Nanobody recognition of a pyridoxamine 5'-phosphate oxidase family protein

A surface that mixes charged and nonpolar side chains poses a double problem: a binder must cover the hydrocarbon while leaving nearby charges either wet or paired. This site, formed by helices, strands and loops of a Microbacteriaceae pyridoxamine 5'-phosphate oxidase family protein, presented such a mixture. All structures and outcomes here are computed predictions, untested by experiment.

Target sequence: MNDQTPVSMLGEDACWERLSRVSIGRLAMSVGGRPDIFPISYVVDGLTIIIRTNPGDKLVELTINDQVALEIDHYDDAEAWSVVVKGTAAQLQRGVDIELAERLALTTLIPISTEVFVRITPEQVYGRTFDLTAERPEPV

Starting nanobody: EVQLVESGGGLVQPGRSLTLSCAASGFTFSYRHLGWYRQAPGKQRELVAAIYNTLTDYADSVKGRFTISRDNAKNSIYLQMNSLRPEDTALYYCAAGRSYSDFDYWGQGTQVTVSS

A model of the two together, with the target as the first chain:
Amino acid sequence: MNDQTPVSMLGEDACWERLSRVSIGRLAMSVGGRPDIFPISYVVDGLTIIIRTNPGDKLVELTINDQVALEIDHYDDAEAWSVVVKGTAAQLQRGVDIELAERLALTTLIPISTEVFVRITPEQVYGRTFDLTAERPEPV
Amino acid sequence: EVQLVESGGGLVQPGRSLTLSCAASGFTFSYRHLGWYRQAPGKQRELVAAIYNTLTDYADSVKGRFTISRDNAKNSIYLQMNSLRPEDTALYYCAAGRSYSDFDYWGQGTQVTVSS
Repeated sequence: MNDQTPVSMLGEDACWERLSRVSIGRLAMSVGGRPDIFPISYVVDGLTIIIRTNPGDKLVELTINDQVALEIDHYDDAEAWSVVVKGTAAQLQRGVDIELAERLALTTLIPISTEVFVRITPEQVYGRTFDLTAERPEPV
Repeated sequence: EVQLVESGGGLVQPGRSLTLSCAASGFTFSYRHLGWYRQAPGKQRELVAAIYNTLTDYADSVKGRFTISRDNAKNSIYLQMNSLRPEDTALYYCAAGRSYSDFDYWGQGTQVTVSS
């Protein structure tokens, strides 16, 4: 696209609406200044994010550095947008929190007992949107 | 400014019904855990009912008698209280939270008194 595409900032409610529509994103983390990024599935719990992960290297890295970013995005003919959540990650420890996470995540008939839940508590949530139809009249 | 305003409390006879309402302004209910708590004199505040999306939870003492519901268009939640008992007498609070265990907005409360 050769033209300047209108770019708007998404408000907080609009960010959470998009976070609720999508269930797969990219999680960024870092240990010792070395970045890492990988796809993850997540579910929204209020104004927080819950992910599942294995007890392994990723969980150990989160214990060393709990600062994370989650990114989601979308592109079609009418719009492109992205949302980034920056915050802190902590493993869920209390039974009531784990039970809620399981209800939100829709557990399978065969339980996966080796996974743990991690909550991302946001410190910043921001998003951008591009109107790919900016030269068209807007509907009233 | 976020505000939660309860209404619908009052004095009723045992066995009767009341509906509590809570209207919110300054934020959208859609993304929050919402709930009703109560505090009787000399007792700790306790959860009565909570709702998040399609998930509901109730205290054991009110299951089958109380129903929580929400109307996102009106930014409101309701508590339908049936078959009221004297032990339901309490100050009832509306609350909103960022997560299940992080309720950060509270109303002033509405008194419910169940007495002959």

Numbering runs sequentially along each chain and follows no antibody scheme.

Variant 1. Y100I replaced a CDR3 tyrosine that lay against target Val96 and Leu100. The swap is expected to help, and the variant became the running best. Ile100 kept both contacts and added target Asp97, suggesting that a compact nonpolar side chain fitted this helix better than a phenol.

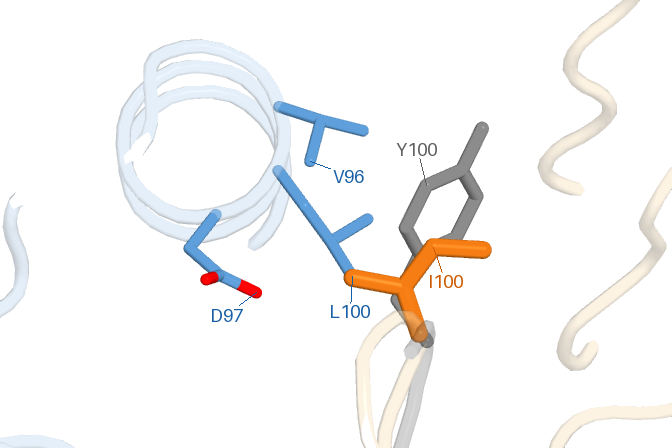
Y100I beside target Val96, Asp97 and Leu100, with the old side chain gray, the new orange and target residues blue. Each close-up shows one of several predicted models, with close polar atoms joined by dashes; the discussion ignores those that don't recur across predictions.

Variant 2. Y52N and L55T altered CDR2. Tyr52 had touched target Asp45, Gly46 and Leu104 and hydrogen-bonded to the Gly46 backbone, while Leu55 had met target Arg103 and Leu104. Together the swaps are expected to hurt badly, and both were dropped. No reliable binding pose emerged; the shorter, polar residues probably covered too little surface.

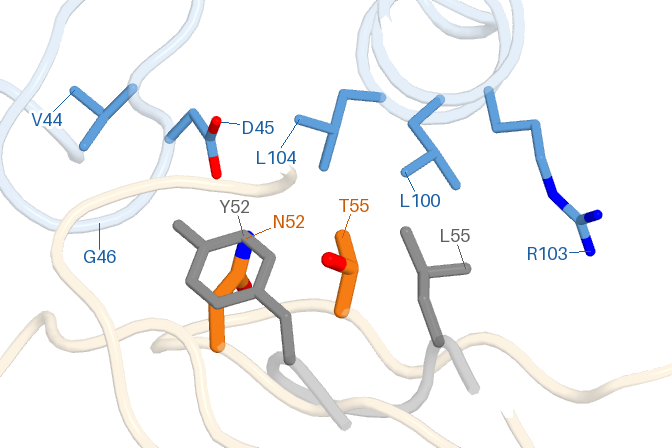
Y52N and L55T near target Asp45, Gly46, Arg103 and Leu104.

Variant 3. S99D changed a CDR3 serine that only grazed target Asp45, Thr48 and Arg119. This single swap is expected to hurt severely, so serine stayed. The complex could not be modelled confidently. A carboxylate may have been crowded here or repelled by target Asp45.

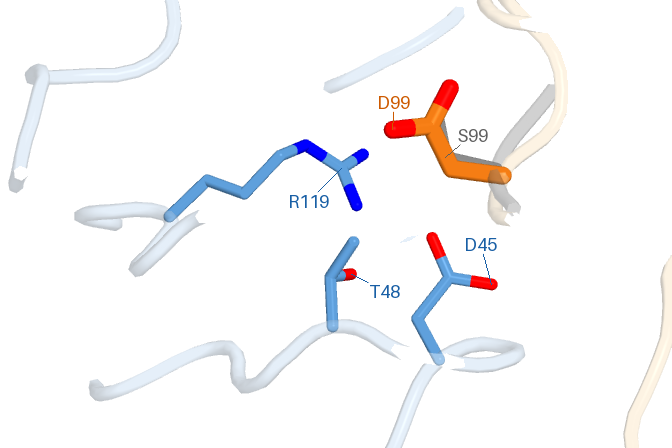
S99D near target Asp45, Thr48 and Arg119.

Variant 4. Y31N and Y52V removed two rings, one in CDR1 against target Asp13 and Trp16, the other against target Asp45, Gly46 and Leu104. Expected to hurt greatly, the pair was discarded. The nanobody found no convincing placement, perhaps for lack of aromatic contact, though neither swap could be blamed separately.

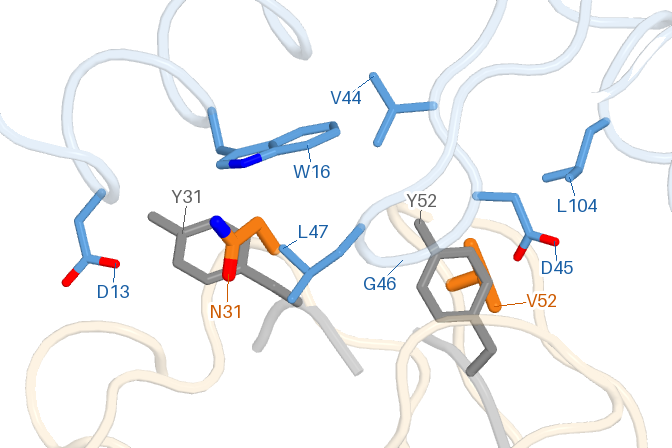
Y31N and Y52V near target Asp13, Trp16, Gly46 and Leu104.

Variant 5. Y31F took the hydroxyl from the ring resting on target Asp13 and Trp16. It is expected to make little difference, and the running best stood. Phe31 kept those partners and added target Glu17, so the hydroxyl appeared dispensable.

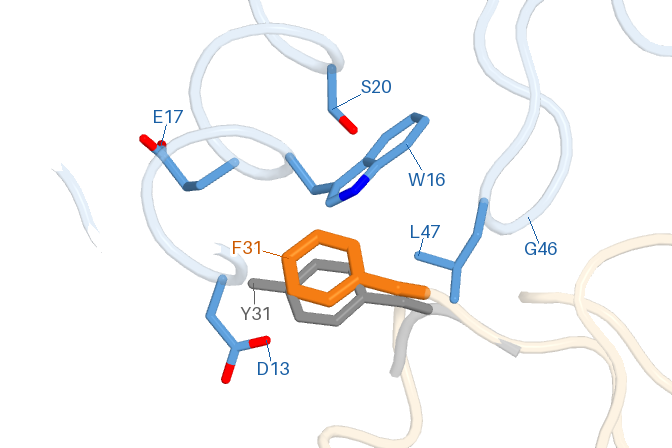
Y31F beside target Asp13, Trp16 and Glu17.

Variant 6. R98Q and S101Y altered CDR3. Arg98 had leaned on target Leu47, paired with it backbone to backbone, and hydrogen-bonded to the target's Pro122 backbone; Ser101 had hydrogen-bonded to target Asp97. The combination is expected to hurt heavily and was set aside. Without a dependable pose, lost hydrogen bonds and crowding by tyrosine both remained possible causes.

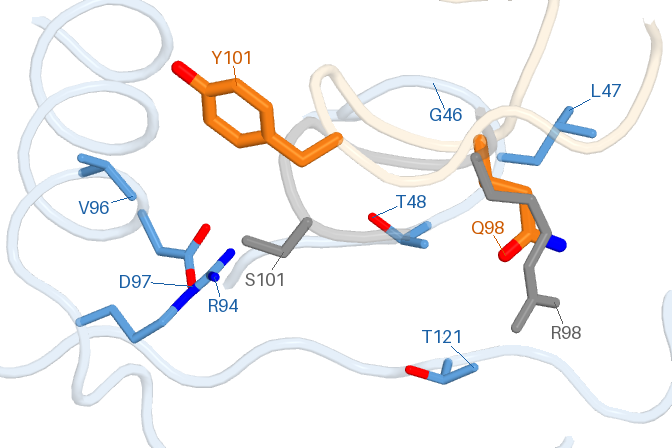
R98Q and S101Y near target Leu47 and Asp97.

Variant 7. S99T branched the serine skirting target Asp45, Thr48 and Arg119, while I100Y replaced the isoleucine on target Val96, Asp97 and Leu100. These swaps are expected to hurt greatly, and neither was kept. Thr99 brushed target Thr48 and Arg119. Tyr100 retained isoleucine's contacts and hydrogen-bonded to Asp97, but binder Ser101 lost its bond there. Burying a hydroxyl and accommodating a methyl may both have carried costs.

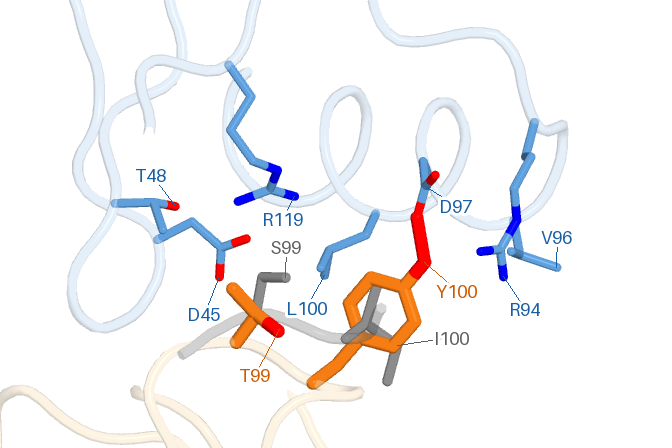
S99T and I100Y near target Thr48, Asp97, Leu100 and Arg119.

Variant 8. Y52V removed the ring on target Asp45, Gly46 and Leu104, and S101T enlarged the serine bonded to target Asp97. The running best stood, as the pair is expected to hurt sharply. No trustworthy pose resulted. Valine's lack of both ring and hydroxyl offered one explanation, but threonine may have contributed.

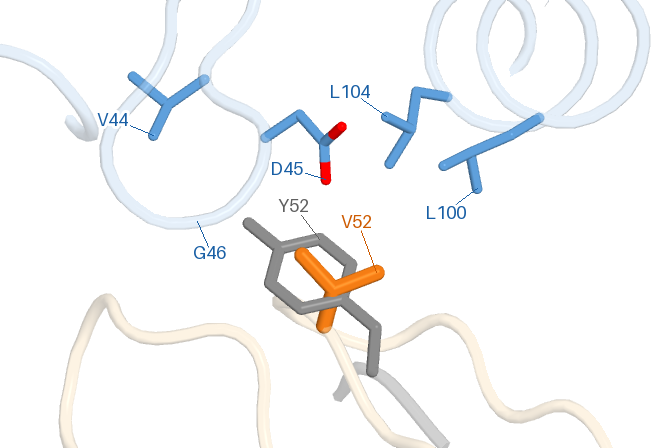
Y52V near target Asp45, Gly46 and Leu104.

Variant 9. S30R lengthened a CDR1 serine that had no lasting contact with the target. It is expected to be roughly neutral and was not adopted. Arg30 also lacked a steady partner and probably remained in solvent.

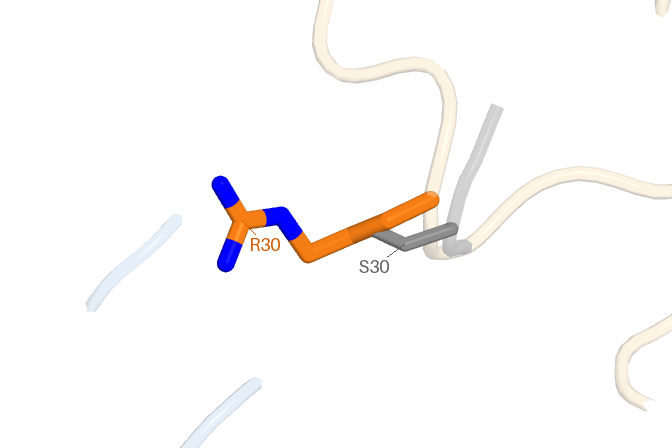
S30R, with no target residue close enough to draw.

Variant 10. Y52N replaced the tyrosine on target Asp45, Gly46 and Leu104, while D57I replaced the CDR2 aspartate salt-bridged to target Arg103. Jointly they are expected to hurt severely, and both were rejected. The binding pose was uncertain, plausibly because ring packing and a charge pair were removed together.

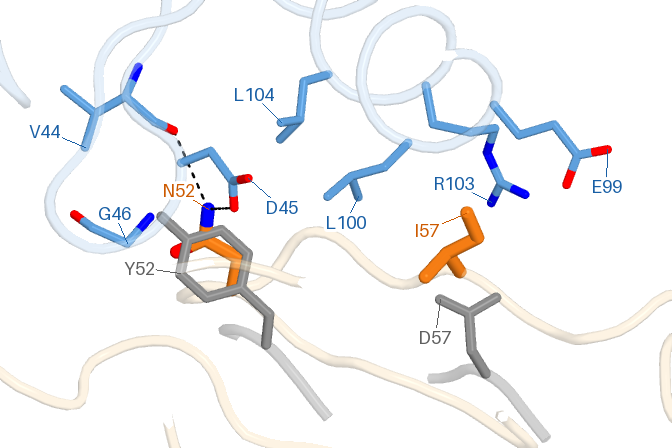
Y52N and D57I near target Gly46, Arg103 and Leu104.

Variant 11. I100Y and S101G changed the isoleucine on target Val96, Asp97 and Leu100 and the serine bonded to Asp97. The variant is expected to hurt badly and went no further. Tyr100 touched only Leu100, Gly101 held nothing steadily, and binder Asp57 lost its salt bridge. Binder Tyr31 and His33 gained contacts, apparently too little to offset a looser hold on the helix.

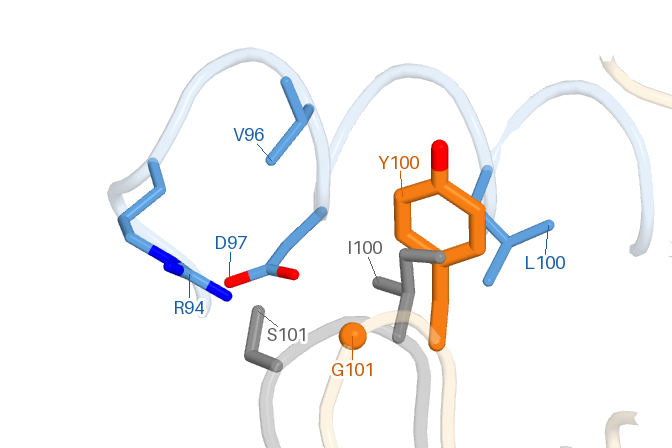
I100Y and S101G beside target Val96, Asp97 and Leu100.

Variant 12. S30R and Y31F together replaced the unengaged serine and the tyrosine on target Asp13 and Trp16. In combination they are expected to help, and both joined Ile100 in the running best. Arg30 formed a salt bridge with target Glu17, while Phe31 covered Asp13, Trp16 and Glu17. Since neither swap sufficed alone, losing the hydroxyl may have let the loop settle where arginine could reach the carboxylate.

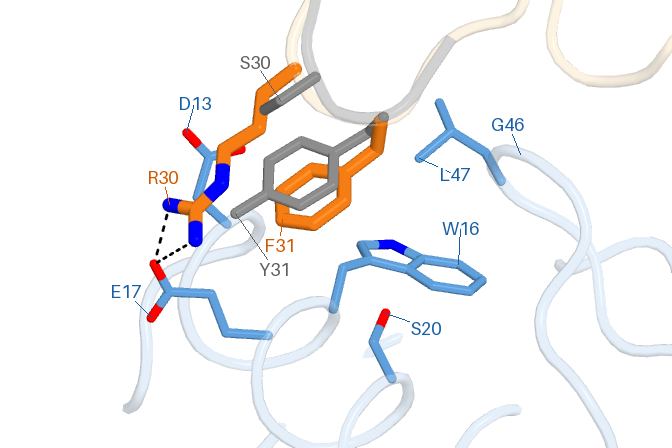
S30R and Y31F beside target Asp13, Trp16 and Glu17.

Variant 13. R32L and R98D replaced two arginines lying against target Leu47; Arg98 had also bonded to the target backbone at Leu47 and Pro122. The swaps are expected to hurt greatly, so both arginines stayed. The new residues still touched Leu47 and the backbone pairing survived, but the Pro122 bond disappeared. A more negative binder probably also suited this acidic target poorly.

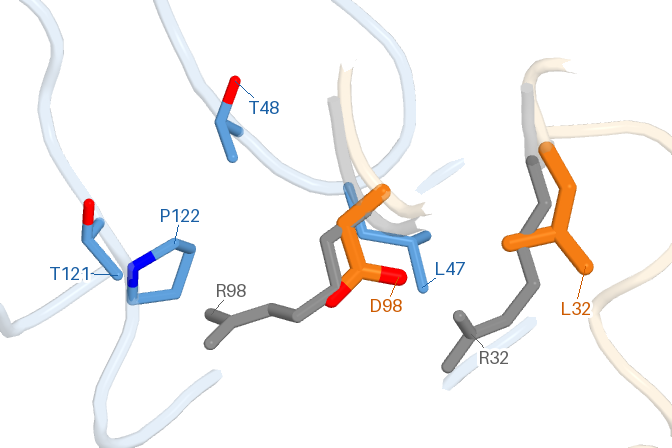
R32L and R98D near target Leu47 and Pro122.

Variant 14. D57N neutralized the aspartate paired with target Arg103, and I100F replaced the isoleucine, which by then touched target Val96 and Leu100. This pair is expected to help and entered the running best. Phe100 nestled among target Asp45, Ile50, Asp97, Leu100 and Ala101, its backbone hydrogen-bonding to Asp45. Asn57 met target Leu100, and the backbone of binder Thr56 bonded to Arg103. Deeper ring burial plausibly outweighed losing the salt bridge and binder Ser101's hydrogen bond, although neither swap was tried alone.

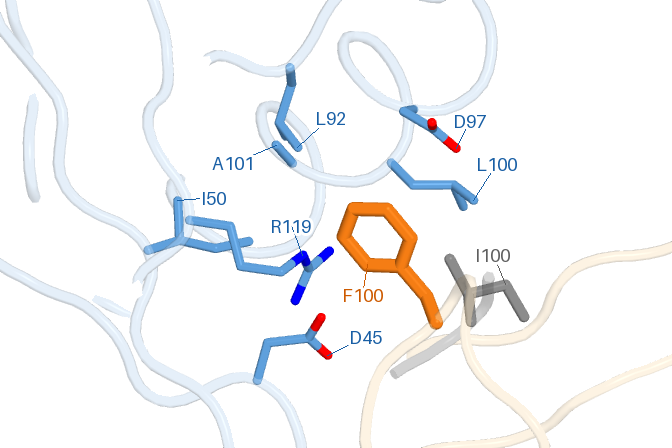
I100F among target Asp45, Ile50, Asp97, Leu100 and Ala101.

Variant 15. R98G and S99D replaced the arginine paired with target Leu47 and the serine lightly touching target Asp45, Thr48 and Arg119. They are expected to hurt severely and were abandoned. No credible pose remained. Aspartate at 99 had already been harmful alone, and glycine may additionally have loosened CDR3.

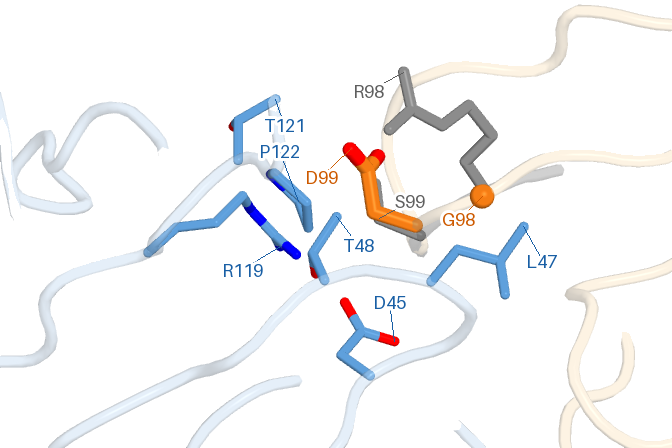
R98G and S99D near target Asp45, Leu47, Thr48 and Arg119.

Variant 16. S99Y enlarged the serine bordering target Asp45, Thr48 and Arg119, and F100W enlarged the ring reaching target Ile50 and Ala101. Expected to hurt heavily, this variant left the running best unchanged. Tyr99 pressed against Thr48 and Arg119, but Trp100 retained only target Leu100, and binder Thr28 lost its hydrogen bond to target Asp13. The combined bulk probably kept CDR3 from seating.

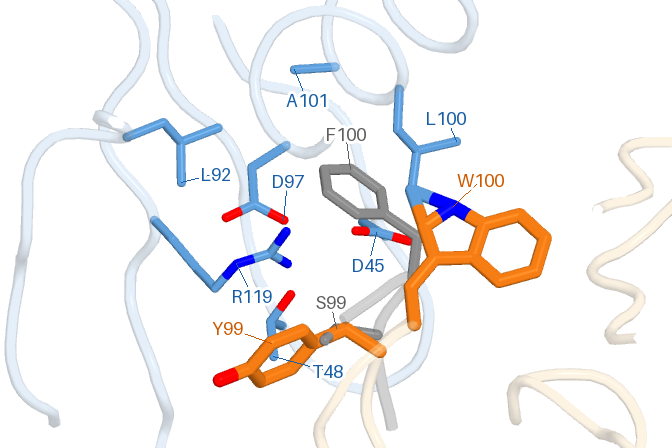
S99Y and F100W near target Thr48, Leu100 and Arg119.

Variant 17. N57D restored a charge to the residue on target Leu100, while F100Y added a hydroxyl to the ring among target Asp45, Ile50, Asp97, Leu100 and Ala101. The two are expected to hurt greatly and were not retained. Asp57 did not recover its salt bridge, and Tyr100 touched only Leu100. The recess may have excluded a hydroxyl that would shed water without gaining a partner.

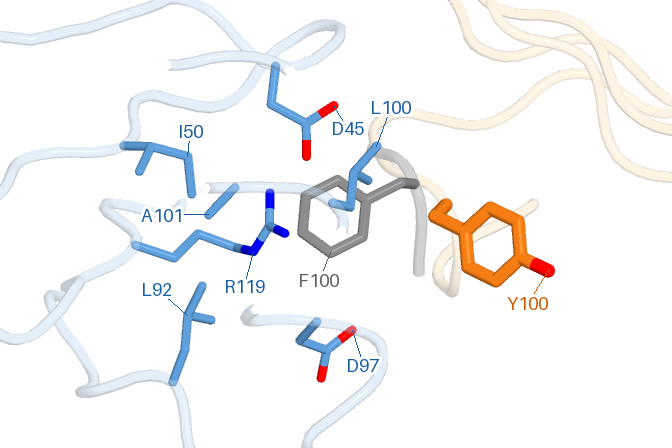
F100Y near target Asp45, Ile50, Leu100 and Ala101.

Variant 18. F31Y changed the ring on target Asp13, Trp16 and Glu17, and L55I reshaped the leucine on target Arg103. Together they are expected to hurt badly, and neither was kept. Tyr31 lost Asp13, whereas Ile55 kept Arg103 and added target Leu104 and Thr107. These contacts did not explain so large a setback.

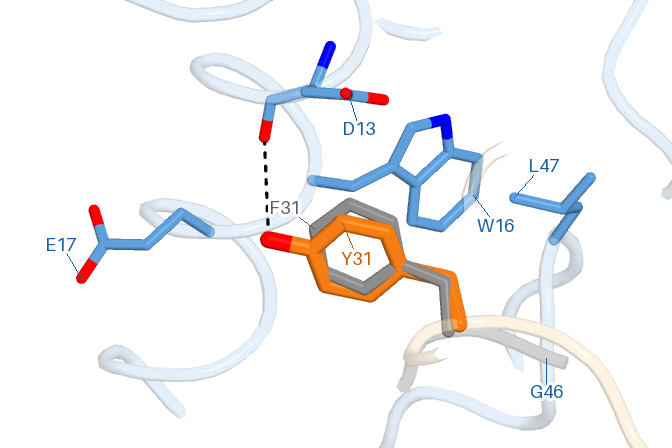
F31Y beside target Asp13, Trp16 and Glu17.

The best design overall was variant 14, predicted to be far better than the start. Relative to the starting nanobody, it carried S30R, Y31F, D57N and Y100F.

Final sequence: EVQLVESGGGLVQPGRSLTLSCAASGFTFRFRHLGWYRQAPGKQRELVAAIYNTLTNYADSVKGRFTISRDNAKNSIYLQMNSLRPEDTALYYCAAGRSFSDFDYWGQGTQVTVSS

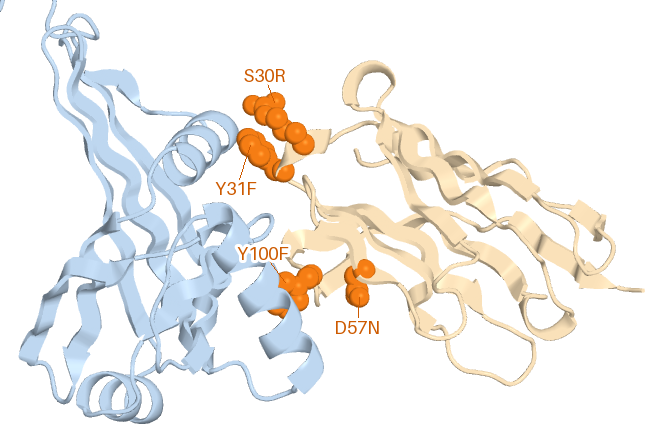
The final complex, with the target pale blue, the binder pale orange and side chains that differ from the start as orange spheres.

The predictions favor a binder that seats aromatic rings among polar anchors. In CDR3, that means Phe100 reaching toward target Ile50 and Ala101, a small, neutral Ser99 beside it, and Arg98 along target Leu47. In CDR1, they favor Arg30 and Phe31 together, pairing with target Glu17 and covering Trp16, while binder Thr28 and His33 hydrogen-bond to target Asp13 and Asp45. In CDR2, they favor Tyr52 bonded to the target backbone at Val44 and Gly46, with Leu55, Thr56 and a neutral Asn57 along the helix bearing target Leu100 and Arg103.

The clearest feature to avoid is aspartate at binder position 99. On the less direct evidence of paired swaps, the predictions also disfavor shrinking Tyr52, replacing Arg98 or Ser101, and putting tyrosine or tryptophan in place of Phe100.